# Swapping side chains in a minibinder against MraZ

The target is the transcriptional regulator MraZ from Planctomycetaceae.

Target sequence: MPLTGTFQRSLDDKQRLSLPKSFRDELVSEEAPELFLAPETDQSLSLFSADTFNRRAQRLEQDPAVQGRAKNYLRLYYSQAEQVEPDSQGRIRVPERLLKFAGVSQDVVLLGVNDHVELWDRARWESFLSEHSPAFDRLVSEAFS

Starting binder sequence: MKKTKEQQKEIDKAFDVLDKAFEKLFPDGDFSLDDLDPKAFFAFLDALAKLENLVEKFREENQ

Computed backbone of the complex, before any changes:
């Protein structure tokens, strides 16, 4: 099932946040309970199941048009990712290095984006929406003129 | 399935962008991960994502 929706969460004093049940149910499998948290564009983090994380790299590197040309780039990308695992209460601890990368203070937004989750600092997500809302409004107005 | 000549040219252009972004992270071939410049790292992530999206787009078109 595609991951969808927006959820607000706060990090606790041990830098843990509660994953929504719908995200846990889709991301976690009994065969591979670990998840992977990686830096992304727009200064956000992506949370992947182990299967999706591995498959994306294999699909890219094994494509005939790529044929290993992305190897060093994928090494760099994976070197910046971290493994996380939900605890018995469905919480993940976000490593400090990744919190610094994403500029996260305490409040976060979790976005379902089809096959993964995006994690944003809440204030920066709201700023992102504010910056793009006038452009979105113009696009909608032009489509309906 | 094999990519068309036009599709391969677009993939090669995406690799050119990615190569340049990677080079800015490691000027003169100095391959250190300790002090990655954040702006250069974001540009690298963007270029890598665009390559991945392009490869997936053409894979779907050729199915």
């Amino acid at each position: 099932m595609p991951l969808t929706g927006t959820f607000q969460r706060s990090l606790d004093d041990k830098q843990r946040l509660s994953l929504p049940k719908s995200f846990r149910d889709e991301l976690v499998s009994e065969e591979a309970p670990e998840l992977f948290l990686a830096p992304e564009t727009d200064q956000s983090l992506s949370l992947f199941s182990a299967d999706t994380f591995n498959r994306r790299a294999q699909r890219l590197e094994q494509d005939p048009a790529v044929q290993g040309r992305a190897k060093n780039y994928l090494r760099l990308y994976y070197s910046q990712a971290e493994q996380v695992e939900p605890d018995s209460q469905g919480r993940i601890r976000v490593p400090e290095r990744l919190l610094k990368f994403a500029g996260v203070s305490q409040d976060v937004v979790l976005l379902g984006v089809n096959d993964h989750v995006e994690l944003w600092d809440r204030a920066r997500w709201e700023s992102f929406l504010s910056e793009h809302s006038p452009a979105f409004d113009r696009l909608v107005s032009e489509a309906f003129s | 399935m094999k990519k068309t000549k036009e599709q391969q040219k677009e993939i090669d252009k995406a690799f050119d962008v990615l190569d340049k972004a990677f080079e800015k992270l490691f000027p003169d071939g100095d391959f250190s991960l300790d002090d990655l410049d954040p702006k250069a790292f974001f540009a690298f992530l963007d270029a890598l994502a665009k390559l991945e999206n392009l490869v997936e787009k053409f894979r779907e078109e050729n199915q």

All structures and binding outcomes here are computed predictions, with no measurements behind them.

## Round 1: K3R/L48M

Binder Lys3 forms a salt bridge with target Asp63 and touches Ala65, while Leu48, in the binder's second helix, rests against target Tyr77. The predicted verdict on K3R/L48M is an impaired binder, so the starting design remains the current lead.

Arg3 keeps the bridge but leaves Ala65, and Met48 shifts to target Tyr73. Salt bridges appear at target Arg69, but two others disappear, including binder Glu52 to target Arg56. The helices may be seated less well.

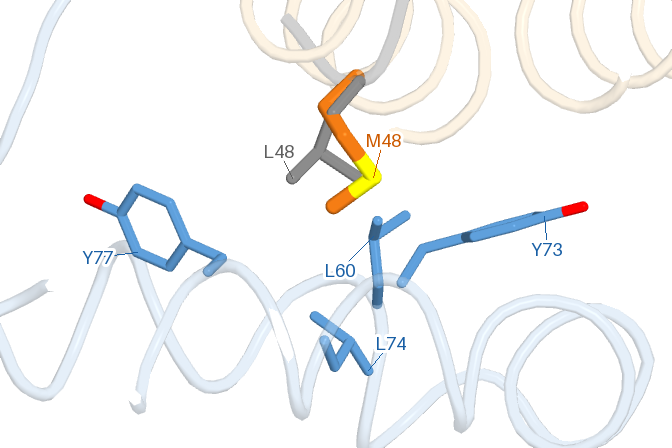
L48M is shown with the old side chain gray, the new one orange, and target Leu60, Tyr73, Leu74 and Tyr77 blue. Only one of the repeated predictions is pictured each time, with dashes for its possible hydrogen bonds; a bond that most other predictions lack is treated as absent in the text.

## Round 2: K3Y/F15V

Lys3 changes again, along with first-helix Phe15, which nestles among target Val66, Arg69, Ala70 and Tyr73. Relative to the current lead, modelled binding moves sharply downward.

Tyr3 replaces the salt bridge to target Asp63 with a hydrogen bond, and Val15 reaches only Arg69. Valine is probably too small for this site, though the lost charge may also matter.

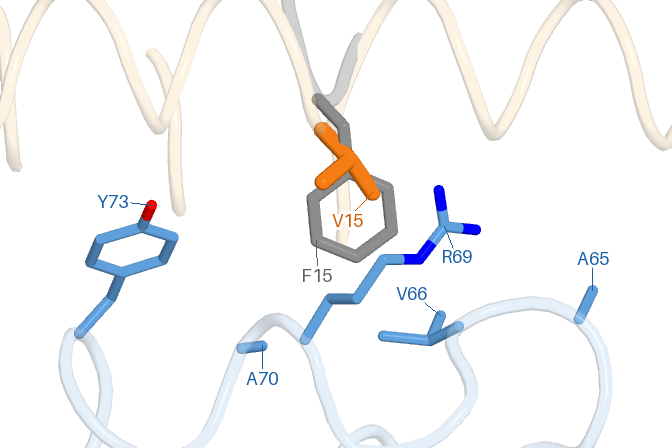
F15V is shown beside target Val66, Arg69, Ala70 and Tyr73.

## Round 3: L18F/F44Y

Binder Leu18 and Phe44 meet target Tyr73 from different helices, and Phe44 also touches target Leu76. With L18F/F44Y present, the binder's hold is expected to loosen greatly.

No reliable bound arrangement emerges, so contacts cannot explain the result. Enlarging both side chains may crowd Tyr73.

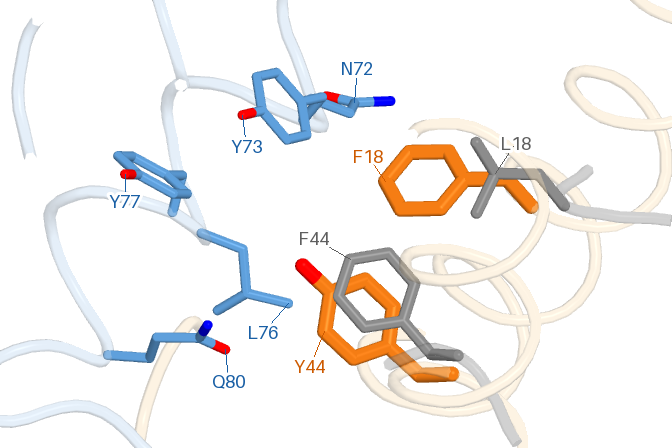
L18F/F44Y is shown with target Tyr73, Leu76 and Tyr77.

## Round 4: F15Y/L33M

Binder Phe15, lying against the target's Val66-to-Tyr73 stretch, gains a hydroxyl, while loop residue Leu33, which grazes target Leu76 and Ser79, becomes methionine. Swapped into the current lead, the pair severely impairs predicted binding.

The binder again cannot be placed with confidence. One possible cause is the cost of burying a hydroxyl without a hydrogen-bond partner.

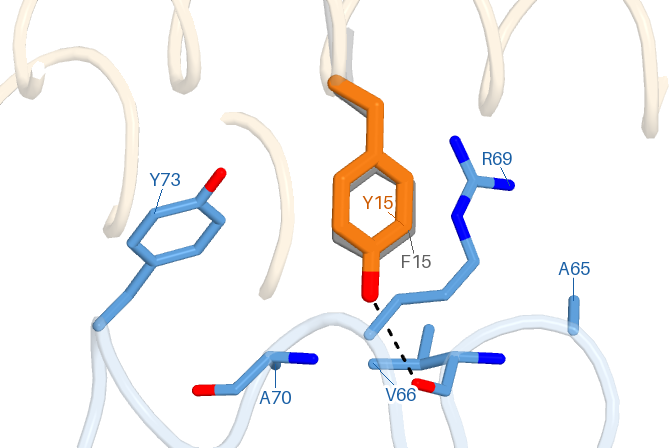
F15Y is shown among target Val66, Arg69, Ala70 and Tyr73.

## Round 5: P38Q/A49R

Pro38 and Ala49, in the binder's second helix, make no lasting target contact. The computed verdict on P38Q/A49R is beneficial, and this variant becomes the current lead.

Gln38 hydrogen-bonds to the backbone of target Phe101. Arg49 forms a salt bridge with target Glu40, touches Thr41 and hydrogen-bonds to Tyr77, despite the like charge of target Arg56 nearby. Binder Gln8 also gains a bond to the backbone of target Ala65. Longer polar side chains apparently reach unused partners, though neither swap is tested alone.

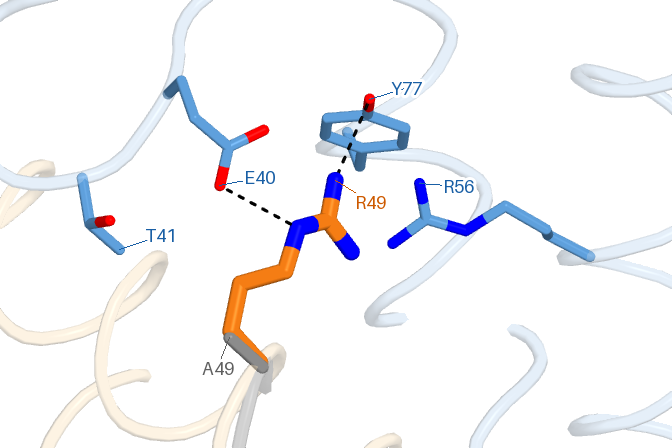
A49R is shown with target Glu40, Thr41, Arg56 and Tyr77.

## Round 6: F31L/L33V

In the binder's loop, Phe31 has no regular target partner, and Leu33 only brushes target Leu76, Ser79 and Gln80. The predicted binding call is essentially no change, and the current lead stays.

Leu31 remains unengaged and Val33 marginal, suggesting that neither position contributes much.

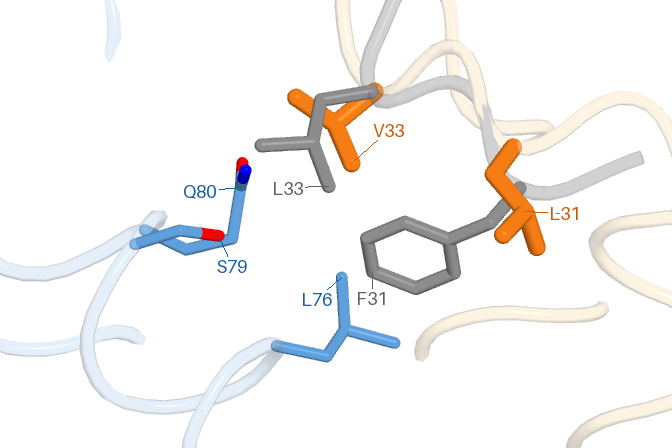
F31L/L33V is shown near target Leu76, Ser79 and Gln80.

## Round 7: F31L/D34E

F31L returns with a swap at binder Asp34, another loop residue without a steady target partner. The prediction is a roughly equivalent binder, which is not kept.

Neither new residue engages MraZ, and glutamate preserves the charge, which probably explains the tolerance.

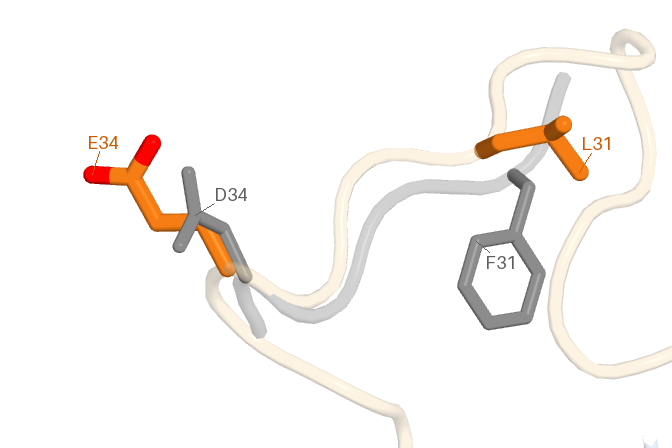
F31L/D34E is shown with no target residue close enough to draw.

## Round 8: K3R/F22V

Binder Lys3 contacts target Asp63 and Ala65, while first-helix Phe22 lies across target Tyr73 and Leu76. Modelled binding falls far below that of the current lead.

Val22 loses Leu76 and Arg3 loses Ala65, as does binder Gln8. New contacts elsewhere, including binder Phe31 with Leu76, apparently cannot compensate. Either swap could be responsible.

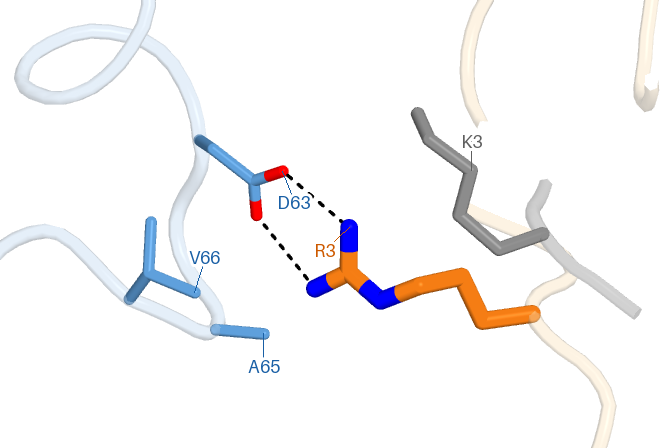
K3R is shown beside target Asp63, Ala65 and Val66.

## Round 9: L33P/R59A

Binder Leu33 only skims the target. Binder Arg59, late in the second helix, forms a salt bridge with target Asp63 and hydrogen-bonds to the backbone of the target's own Arg59. With L33P/R59A present, predicted binding holds about level, and the current lead stands.

Pro33 stays peripheral, and Ala59 scarcely reaches Asp63. Relief of repulsion between the arginines may offset the lost bonds.

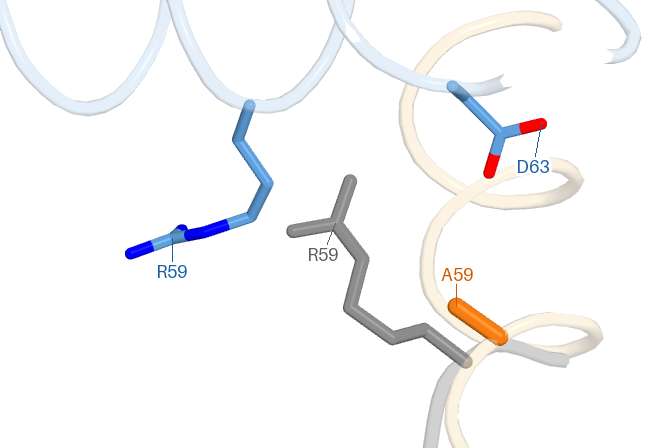
Binder swap R59A is shown with target Arg59 and Asp63.

## Round 10: L33V/F42Q

Peripheral Leu33 changes together with second-helix Phe42, which leans on target Gln43 and Phe101. The pair boosts predicted binding, and both swaps join the current lead.

Gln42 hydrogen-bonds to the backbone of target Gln43, while Val33 remains marginal. Since L33V made little difference alongside F31L, F42Q is the likelier contributor, perhaps by satisfying a backbone group that a ring cannot.

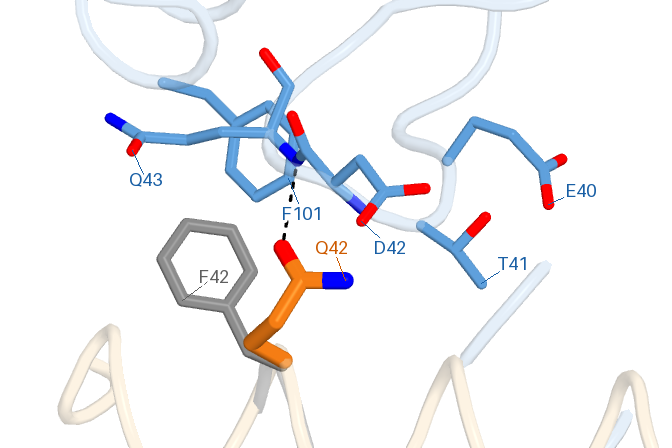
F42Q is shown with target Thr41, Asp42, Gln43 and Phe101.

## Round 11: Q8D/F22D

In the binder's first helix, Gln8 touches target Ala65, and Phe22 covers target Tyr73 and Leu76. The computed verdict on Q8D/F22D is detrimental, so it is set aside.

Asp8 nearly loses Ala65, and Asp22 keeps only Tyr73. Like valine, aspartate seems too short to reach Leu76, and its charge suits a hydrophobic surface poorly.

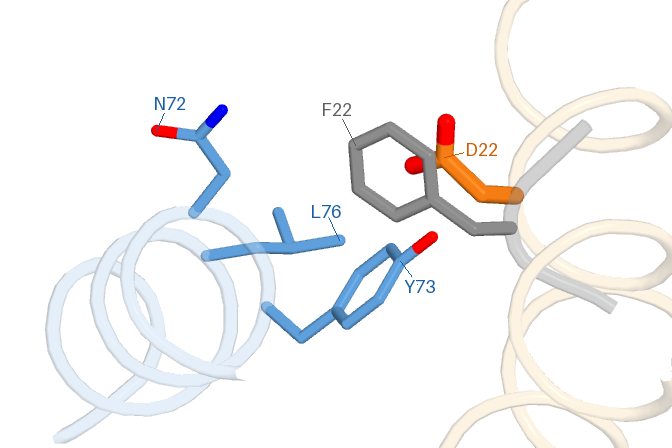
F22D is shown beside target Asn72, Tyr73 and Leu76.

## Round 12: D19L/F44Q

Binder Asp19 hydrogen-bonds to target Tyr73, and binder Phe44 presses against that tyrosine and Leu76. The predicted binding call is a loss.

Leu19 cannot form the hydrogen bond, and Gln44 retains only Leu76. Both swaps withdraw from Tyr73, a plausible shared cause.

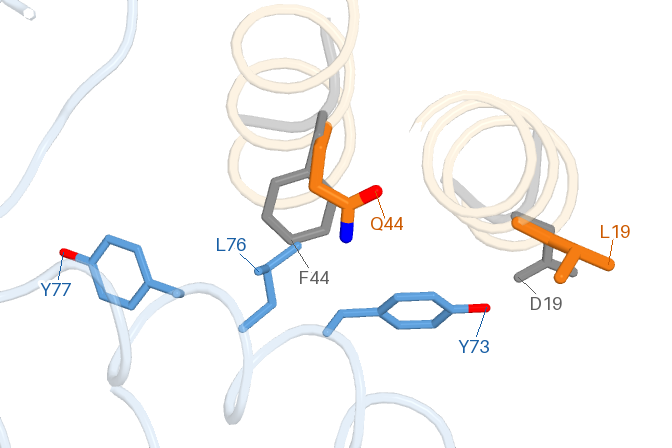
D19L/F44Q is shown with target Tyr73, Leu76 and Tyr77.

## Round 13: K39E/K50H

Lys39 and Lys50, in the binder's second helix, have no persistent target contacts. The variant is predicted to be about equivalent, leaving the current lead in place.

Neither replacement finds a partner, which is probably why even a charge reversal is tolerated.

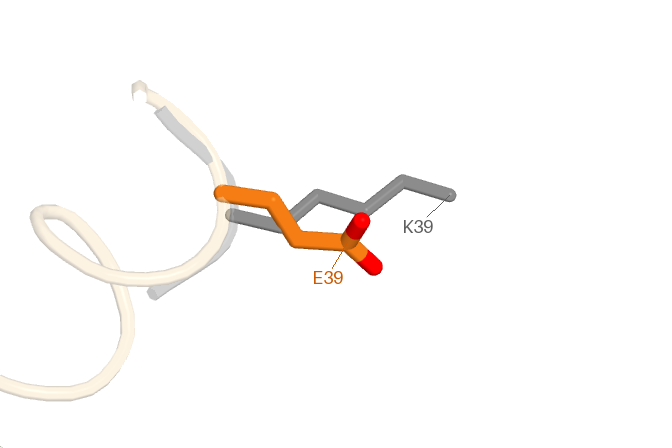
K39E is shown with no target residue near enough to appear.

## Round 14: F41L/R59G

Second-helix Phe41 fits among target Pro39, Leu76, Gln80 and Phe101, while binder Arg59 engages target Arg59 and Asp63. Against the current lead, modelled binding moves downward.

Leu41 keeps only Phe101, and Gly59 loses contact. Because alanine was tolerated at position 59, the missing ring is the stronger suspect, although glycine may also weaken the helix.

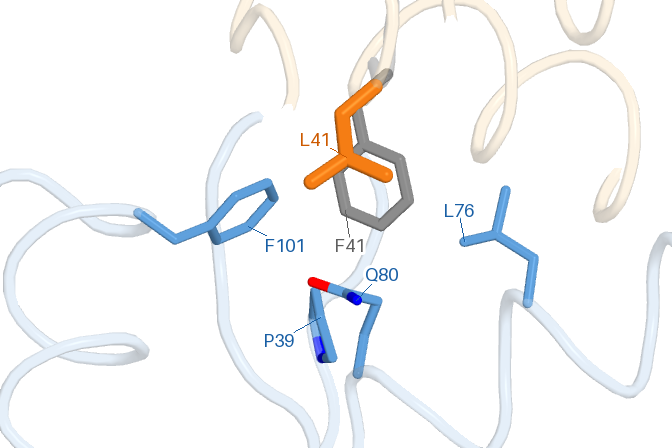
F41L is shown among target Pro39, Leu76, Gln80 and Phe101.

## Round 15: F15M/Q42I

Binder Phe15 spans target Val66, Arg69, Ala70 and Tyr73, and binder Gln42 bonds to the backbone of target Gln43. With F15M/Q42I present, the hold is expected to loosen.

Met15 touches only Arg69, and Ile42 trades the hydrogen bond for nonpolar contact with target Gln43 and Phe101. Both changes plausibly contribute, despite added contacts at target Thr41.

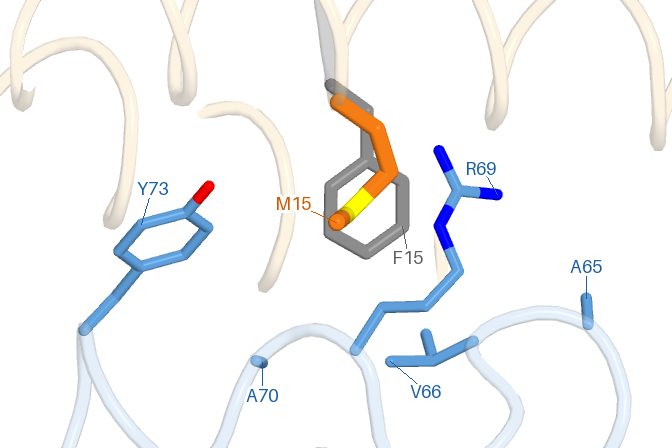
F15M is shown with target Val66, Arg69, Ala70 and Tyr73.

## Round 16: D28N/D46T

Binder loop residue Asp28 lacks a steady partner, and second-helix Asp46 just grazes target Thr41. Swapped into the current lead, the pair hardly alters predicted binding and is not kept.

Asn28 stays unengaged and Thr46 marginal. Contacts gained elsewhere, such as binder Phe22 with target Asn72, seem to add little.

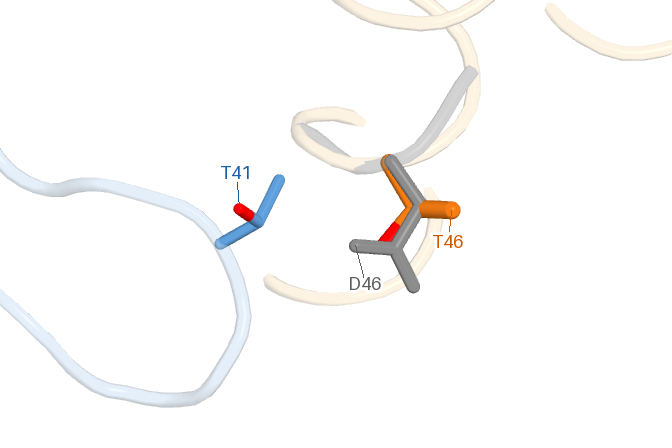
D46T is shown beside target Thr41.

## What MraZ wants from a binder

The best design overall carries L33V/P38Q/F42Q/A49R. Its interface is modelled with confidence, and it is predicted to bind better than the start.

Final binder sequence: MKKTKEQQKEIDKAFDVLDKAFEKLFPDGDFSVDDLDQKAFQAFLDALRKLENLVEKFREENQ

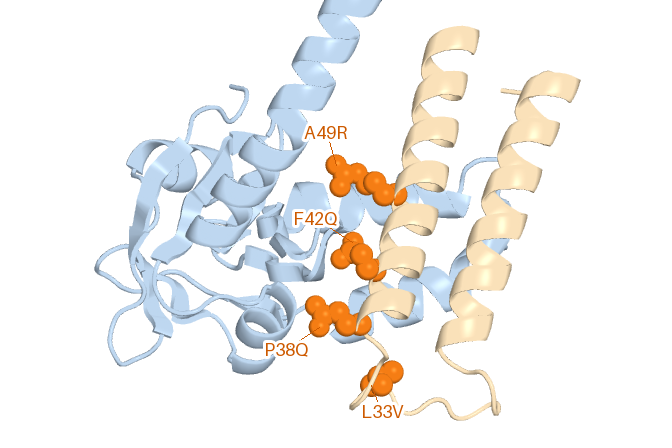
The final complex is shown with the target pale blue, the binder pale orange and the changed side chains as orange spheres.

The predictions favor phenylalanine at binder positions 15, 22, 41 and 44, covering the target surface around Tyr73, Leu76 and Phe101. Around this hydrophobic core they favor polar residues with specific partners: binder Lys3 with target Asp63, Asp19 with target Tyr73, Arg49 with target Glu40, and Gln38 and Gln42 with the target backbone. Because the swaps came in pairs, these individual preferences are inferences.

The predictions argue against replacing the core rings with smaller or polar side chains, or enlarging them to tyrosine. Binder positions 28, 31, 33, 34, 39, 46 and 50 appear more permissive but offer little evident gain.